Nanobody mutations at the interface with an HTH cro/C1-type protein

The target is an HTH cro/C1-type domain-containing protein from Alphaproteobacteria.

Target sequence: MQNKSKSQTTTNPDWLHNSHAGELLLSEFMEPLGMDAAALAKALGVSARQIQAVIDGDADMDADLDLRLARYFRMSEGFFLGLQLDYELLEAKRVLNGELDRIVPRAA

Starting nanobody, numbered sequentially: QLQLVESGGGLVQAGGSLRLSCTASGSTIGMGWFRQGPGKEREFVAYIFILIGNTYYADSVKGRFTISRDNAKNTLYLQMNSLKSEDTAVYYCAALAKSRPSAFVWGKGTRVTVSS

Predicted starting complex, target first:
Amino acid sequence: MQNKSKSQTTTNPDWLHNSHAGELLLSEFMEPLGMDAAALAKALGVSARQIQAVIDGDADMDADLDLRLARYFRMSEGFFLGLQLDYELLEAKRVLNGELDRIVPRAA
Amino acid sequence: QLQLVESGGGLVQAGGSLRLSCTASGSTIGMGWFRQGPGKEREFVAYIFILIGNTYYADSVKGRFTISRDNAKNTLYLQMNSLKSEDTAVYYCAALAKSRPSAFVWGKGTRVTVSS
């Protein structure tokens, strides 16, 4: 079915797509290896519920999980946290919708 | 559609240097380099988060490779110094488009061959 992943990952109608860390974990790391949440959880020594929650965007990427993922997938420590931070900043900027312009930077 | 064009690959002697470039046709929020050596899986090399500015490197390239970006040219660079034969690979640019992709957008790759 060509559209199943698209309907799940594109239901947010944003003008700016954030790279959600769980979405990238699924699409770029798990799916190419045929891994589901249970398989990854077993490899990392964590619960499948935790992995599924991160994939679904219901839980944050945290430092413990970042270190396990970086080790397993041979990425840098902090890479997966960086994806989460990027998502949070871009989402917050979208919600703020220019409100930051009202804050005057402290003069040097 | 975001498109990525790599350049700068070639043949270089061990101990030498090479600079790869990747030009993006549209806005990106993060860009990086992966590589695939002969008979190997694609592996991470380096990544830059454009919004937060952080850079990350695979352990095998730390201290030898430097990732950077020219915002005005929408171009990602990889400066590769002290090259080793194990650095021989096709190097792929990867990026996250500002629009909503479900995955990385990948370039076609540029070949780097390090001769002993």
């Amino acid at each position: 079915m060509q559209n199943k992943s698209k309907s799940q990952t594109t239901t947010n109608p944003d003008w700016l797509h954030n790279s959600h860390a769980g979405e990238l974990l699924l699409s770029e790391f798990m799916e190419p290896l045929g891994m589901d949440a249970a398989a990854l959880a077993k490899a990392l020594g964590v619960s499948a519920r935790q992995i599924q929650a991160v994939i679904d965007g219901d839980a944050d990427m945290d430092a413990d999980l970042d270190l396990r993922l970086a080790r397993y997938f041979r990425m840098s420590e902090g890479f997966f946290l960086g994806l989460q931070l990027d998502y949070e900043l871009l989402e917050a900027k979208r919600v703020l919708n220019g409100e930051l312009d009202r804050i005057v930077p402290r003069a040097a | 559609q975001l498109q990525l064009v790599e350049s700068g690959g070639g043949l270089v002697q061990a101990g030498g240097s090479l600079r790869l470039s990747c030009t993006a046709s549209g806005s990106t929020i993060g860009m990086g380099w992966f590589r695939q050596g002969p008979g190997k899986e694609r592996e991470f090399v380096a990544y830059i988060f454009i919004l937060i500015g952080n850079t990350y490197y695979a352990d095998s390239v730390k201290g030898r490779f430097t990732i950077s970006r020219d915002n005005a040219k929408n171009t990602l660079y990889l400066q590769m110094n002290s090259l080793k034969s194990e650095d021989t690979a096709v190097y792929y640019c990867a990026a996250l488009a500002k629009s909503r992709p479900s995955a990385f957008v990948w370039g076609k790759g540029t070949r780097v061959t390090v001769s002993s």

All structures and binding effects described here are computed predictions, not measurements.

1. Binder Y47 rests against target F79, while binder A103 grazes target L24, S27 and E28. What do Y47→R and A103→R do together? Result: Predicted affinity is far lower, and no reliable binding position emerges. Placing a charge beside the nonpolar F79 ring may be costly, but this mutant cannot separate the two mutations.

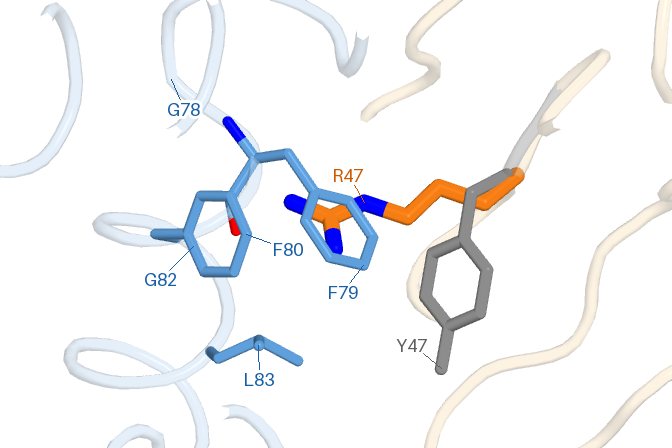
Y47→R overlaid on the baseline pose near target F79 and L83, with the old side chain gray, the new one orange and target residues blue. Each close-up shows one of several predicted models, with close polar atoms joined by dashes; a bond that most other predictions lack is treated as absent in the text.

2. What happens with A103→R alone, at the edge of target L24, S27 and E28? Result: Predicted affinity is about unchanged, so the baseline stays. Arginine forms a salt bridge with target E31 without evident benefit. Its harmlessness here points to Y47→R as the first mutant's main problem.

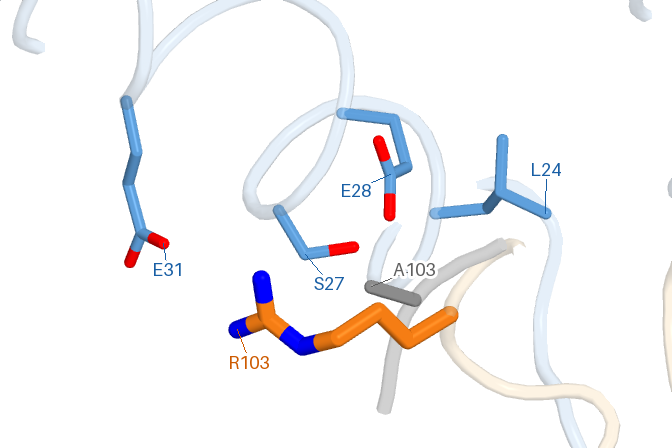
A103→R beside target L24, S27, E28 and E31.

3. Binder Y47 contacts target F79, and binder Y56 lies against target S76 and G78. Can other rings substitute, as in Y47→H with Y56→W? Result: The pair is predicted to destabilize the complex greatly, leaving its geometry uncertain. Histidine may cover F79 poorly, or tryptophan may crowd the target loop.

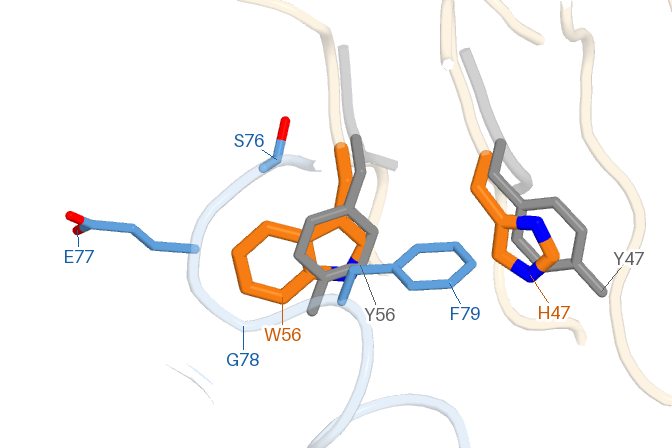
Y47→H and Y56→W near target S76 through F79.

4. Binder I52 touches target L85, binder R100 has no steady partner, and binder A103 skims target L24, S27 and E28. How do I52→L, R100→Q and A103→W fare? Result: Predicted affinity is lower. L52 still meets target L85, Q100 brushes target H17, and W103 leans on target E28. The binder shifts, gaining contacts with target R74, S76 and E77 but losing its packing against L90. Tryptophan's bulk could drive the shift, though it is not tested alone.

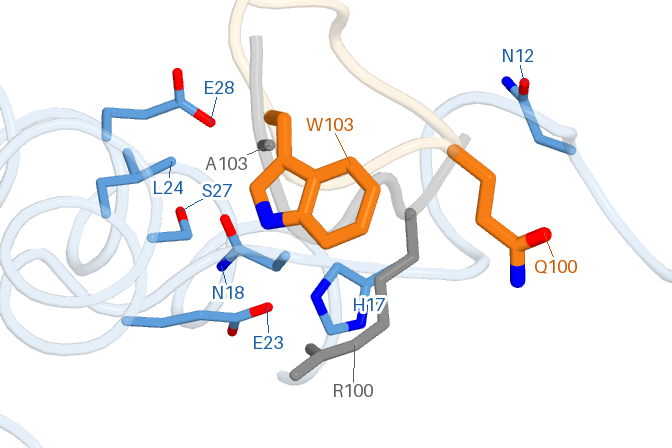
A103→W and R100→Q near target H17, L24, S27 and E28.

5. What follows from I52→S, which puts a small polar residue where isoleucine meets target L85? Result: This mutant has far lower predicted affinity and cannot be placed reliably. Serine is probably too short and polar to preserve the packing against L85.

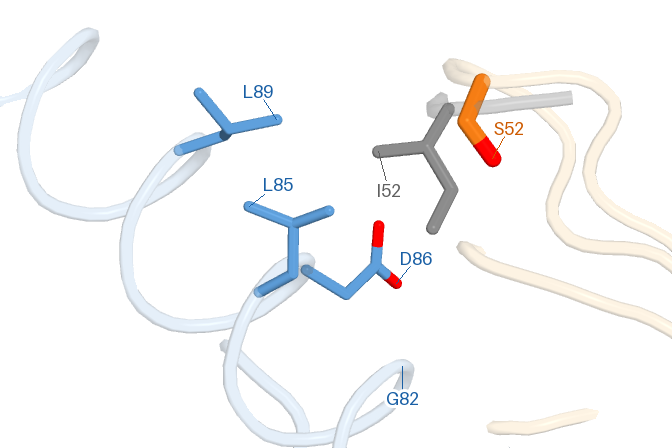
I52→S overlaid on the baseline pose near target G82, L85, D86 and L89.

6. Binder F104 presses against target E28 and also makes a backbone hydrogen bond to it. What does F104→V do? Result: It is predicted to destabilize the complex severely, with no dependable arrangement. Valine retains the backbone groups, which suggests that the large ring itself matters.

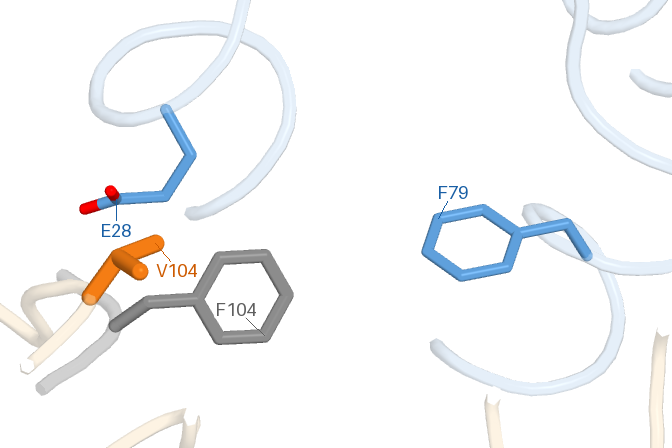
F104→V beside target E28 and F79.

7. Binder L51 nestles against target L89 and L90, while binder A97 has no consistent contact. What is the effect of L51→S with A97→P? Result: Predicted affinity falls. S51 only skims target D86, L89 and K93, and P97 finds no steady partner. Lost hydrophobic packing is a likely cause, although proline may also distort the binder loop.

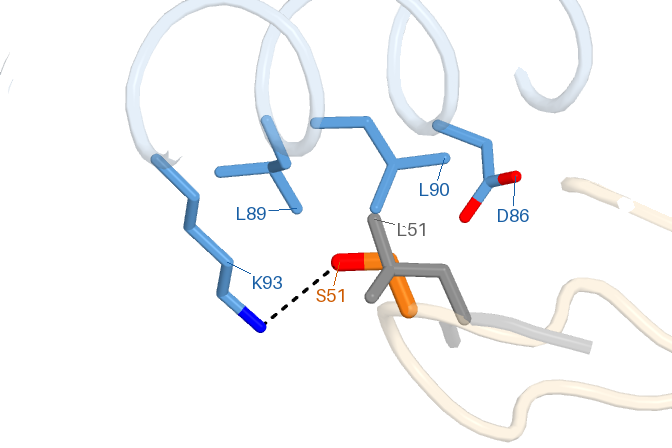
L51→S near target D86, L89, L90 and K93.

8. Can Y47→I supply what the binder's tyrosine offers target F79? Result: Predicted affinity is much lower, and the binder's placement is uncertain. Hydrophobicity alone seems insufficient, perhaps because a short, branched chain lacks tyrosine's reach and flat face.

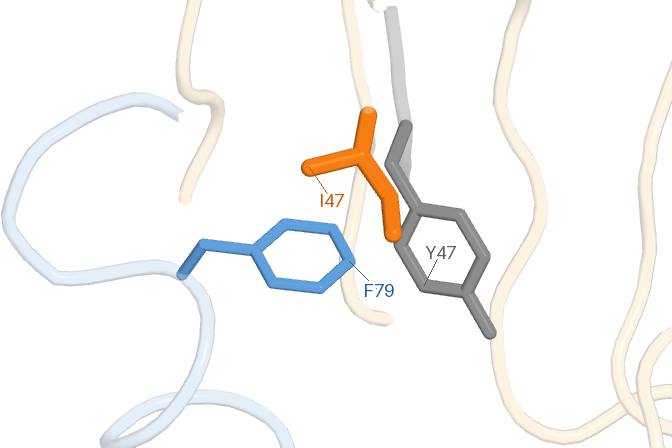
Y47→I beside target F79.

9. How does the complex respond when F104→G removes the side chain lying against target E28? Result: A large destabilization is predicted, with no trustworthy structure. As with valine, the missing ring is the likely cause, and glycine may also loosen the backbone.

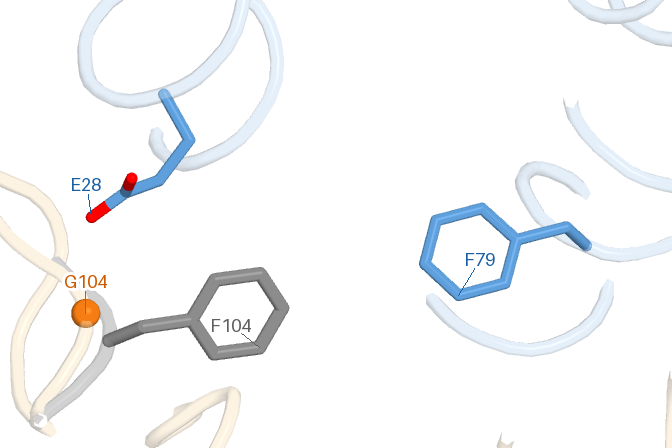
F104→G overlaid on the baseline pose near target E28 and F79.

10. Binder F49 covers target F79, G82, L83 and D86, while binder I52 and L96 meet target L85 and L24, respectively. What comes of F49→Y, I52→V and L96→S? Result: The combination lowers predicted affinity. Y49 keeps the packing and adds hydrogen bonds to the target backbone at F79 and L83. V52 still reaches L85, but S96 hardly touches L24. That hydrophobic loss may outweigh the new bonds, though any of the mutations could contribute.

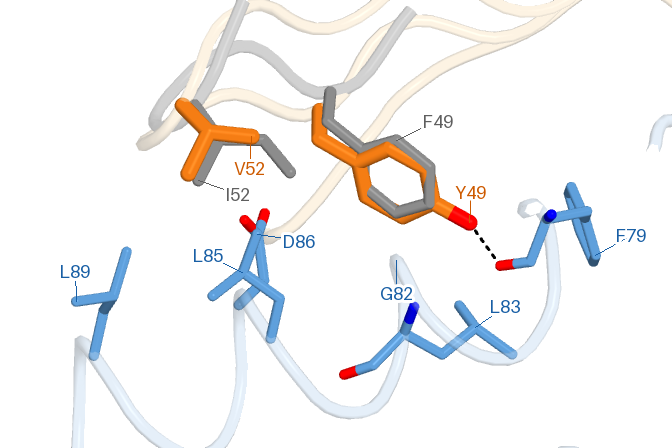
F49→Y and I52→V near target F79, G82, L83, L85 and D86.

11. Binder F49 spans target F79, G82, L83 and D86, whereas binder K98 lacks a steady contact. How do F49→L and K98→L compare with the baseline? Result: They are predicted to destabilize the complex. L49 no longer reaches F79, and L98 merely grazes target Y87, L90, E91 and R94. Gains elsewhere, including a backbone hydrogen bond from binder L51 to target D86, apparently do not compensate.

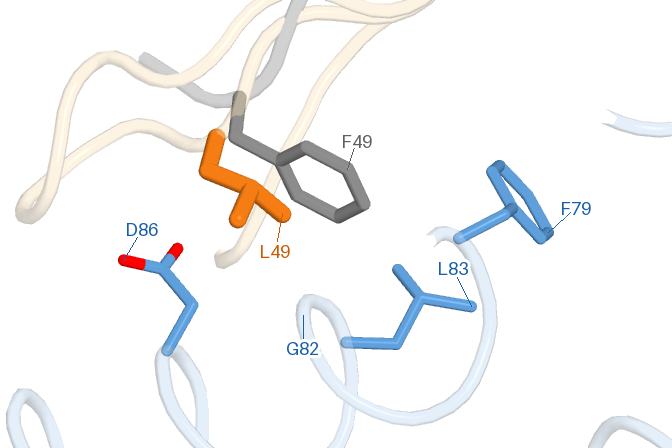
F49→L in the double mutant, beside target F79, G82, L83 and D86.

12. What does F49→L do by itself on that same target patch? Result: Again, predicted affinity is lower. Leucine retains target G82 and D86 but loses F79 and L83. A broad ring probably suits the flat space that glycine leaves on this helix, reaching neighbours that leucine misses.

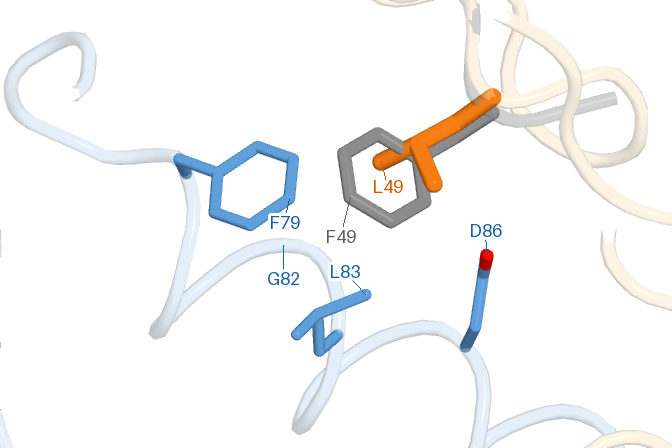
F49→L alone, beside target F79, G82, L83 and D86.

13. Binder I52 makes a nonpolar contact with target L85. What happens when I52→K introduces a positive charge? Result: Predicted affinity drops sharply, and no convincing complex is modelled. Flexible lysine may give up the packing without securing a useful polar interaction.

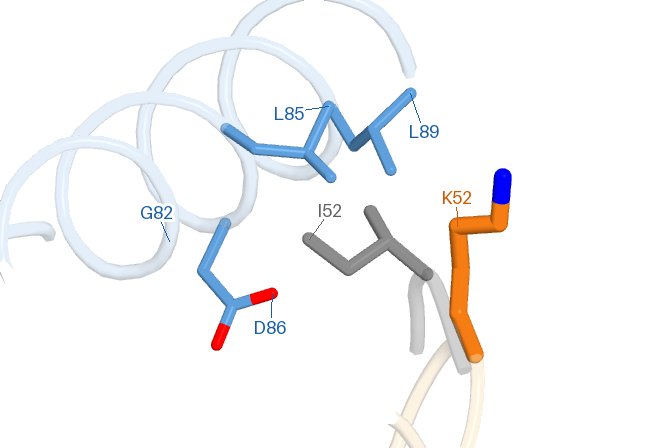
I52→K near target G82, L85, D86 and L89.

14. How does I52→R fare at the same contact with target L85? Result: Predicted affinity is higher, and this mutant becomes the baseline. R52 keeps the L85 contact, hydrogen bonds to the backbone of target G82 and forms a salt bridge with target D86. Given lysine's result, charge alone is an unlikely explanation. Arginine's broad guanidinium group can probably engage both polar partners while its stem lies against L85.

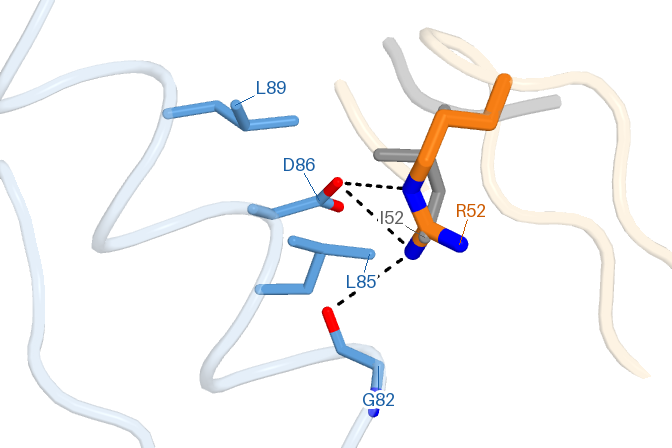
I52→R near target G82, L85, D86 and L89.

15. In this baseline, binder Y47 still meets target F79, and binder R100 brushes target H17. What do Y47→V and R100→T do? Result: The mutant is predicted to be far less stable in complex, and its position is unresolved. Earlier substitutions make the loss of Y47 the likelier cause, though R100→T is not tested separately.

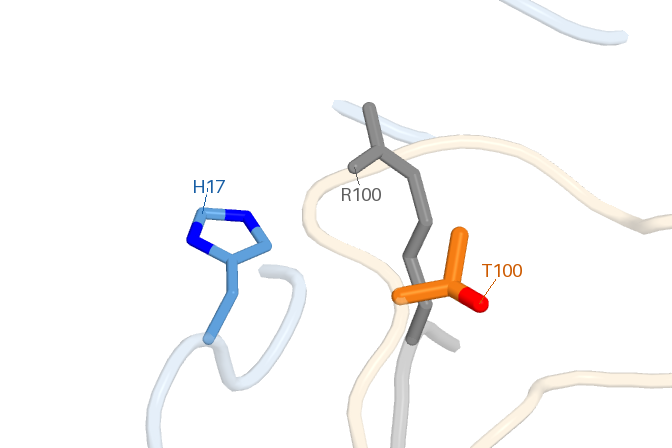
R100→T beside target H17.

16. Binder Y47 contacts target F79, binder Y56 contacts target S76 and G78, and binder S99 lightly touches target D14 and H17. What follows from Y47→D, Y56→H and S99→F? Result: Predicted affinity is far lower, with no credible binding arrangement. A carboxylate probably suits F79 poorly, although the other mutations may add to the loss.

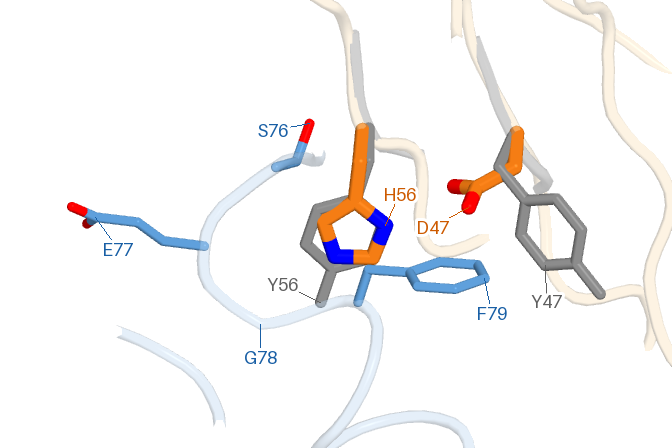
Y47→D and Y56→H overlaid on the baseline pose near target S76 through F79.

17. Binder I29 now only grazes target D86 and L90, while binder Y56 rests on target S76 and G78. What is the effect of I29→S with Y56→T? Result: The pair is predicted to stabilize the complex, and both join R52 in the baseline. S29 skims D86, while T56 sits against S76 and hydrogen bonds to it. Binder F44 also reaches S76, though binder Y57 loses its backbone bond there. A compact hydroxyl-bearing residue may fit this loop better, but neither mutation is isolated.

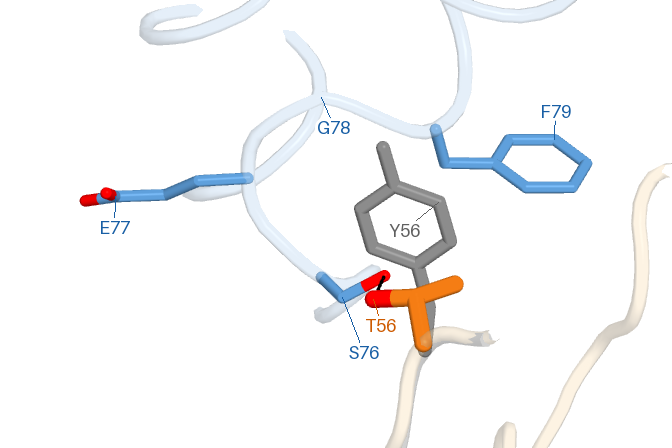
Y56→T beside target S76, E77, G78 and F79.

18. Binder I50 has no steady partner, binder R52 engages target G82, L85 and D86, and binder K98 brushes target H17. How do I50→K, R52→L and K98→T fare? Result: Predicted affinity rises, and all three are kept. L52 gives up arginine's polar bonds but lies against target L85 and L89, while K50 makes a backbone hydrogen bond to D86. T98 contacts target L16 and bonds with H17, backbone to backbone. Binder F44, Y47 and F49 gain packing, although binder W106 loses a hydrogen bond to target E28. The broader fit may outweigh the lost bonds, but no single mutation can be credited.

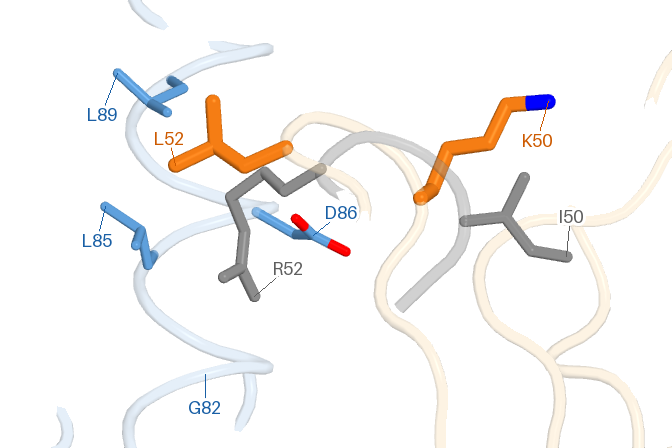
R52→L and I50→K near target G82, L85, D86 and L89.

The best design overall is mutant 18, with far higher predicted affinity than the starting nanobody. Relative to the start, it carries I29→S, I50→K, I52→L, Y56→T and K98→T.

Final sequence: QLQLVESGGGLVQAGGSLRLSCTASGSTSGMGWFRQGPGKEREFVAYIFKLLGNTTYADSVKGRFTISRDNAKNTLYLQMNSLKSEDTAVYYCAALATSRPSAFVWGKGTRVTVSS

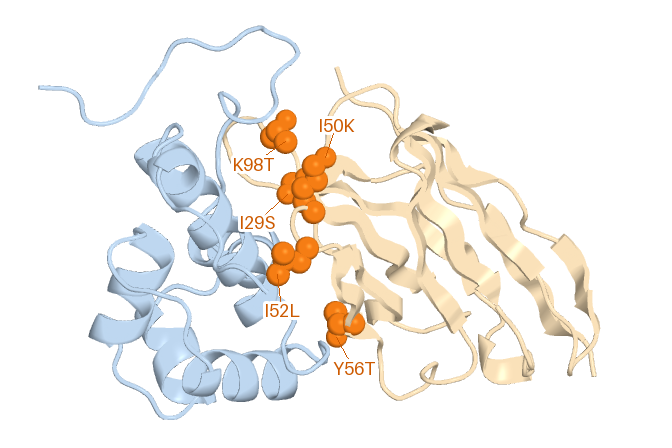
The final complex, with the target pale blue, the binder pale orange and side chains that differ from the start as orange spheres.

For this target, the predictions favor aromatic binder residues at the heart of the interface: Y47 against target F79 and L83, F49 across the helix around target G82, and F104 against target L24 and E28. They also favor leucine at binder positions 51 and 96, covering target L89, L90 and L24, although that evidence comes from combined mutations. Binder position 52 appears to need contact with target L85, supplied by arginine with its added polar bonds or by leucine in the final combination.

Along the target's loops, the favored designs pair close packing with hydrogen bonds, as binder T56 does at target S76 and binder T98 at target L16 and H17. The predictions argue against replacing binder Y47, shrinking F49 or F104, or putting serine or lysine at position 52. They also suggest that an extra salt bridge at the rim may add little, and that new hydrogen bonds need not repay lost hydrophobic packing.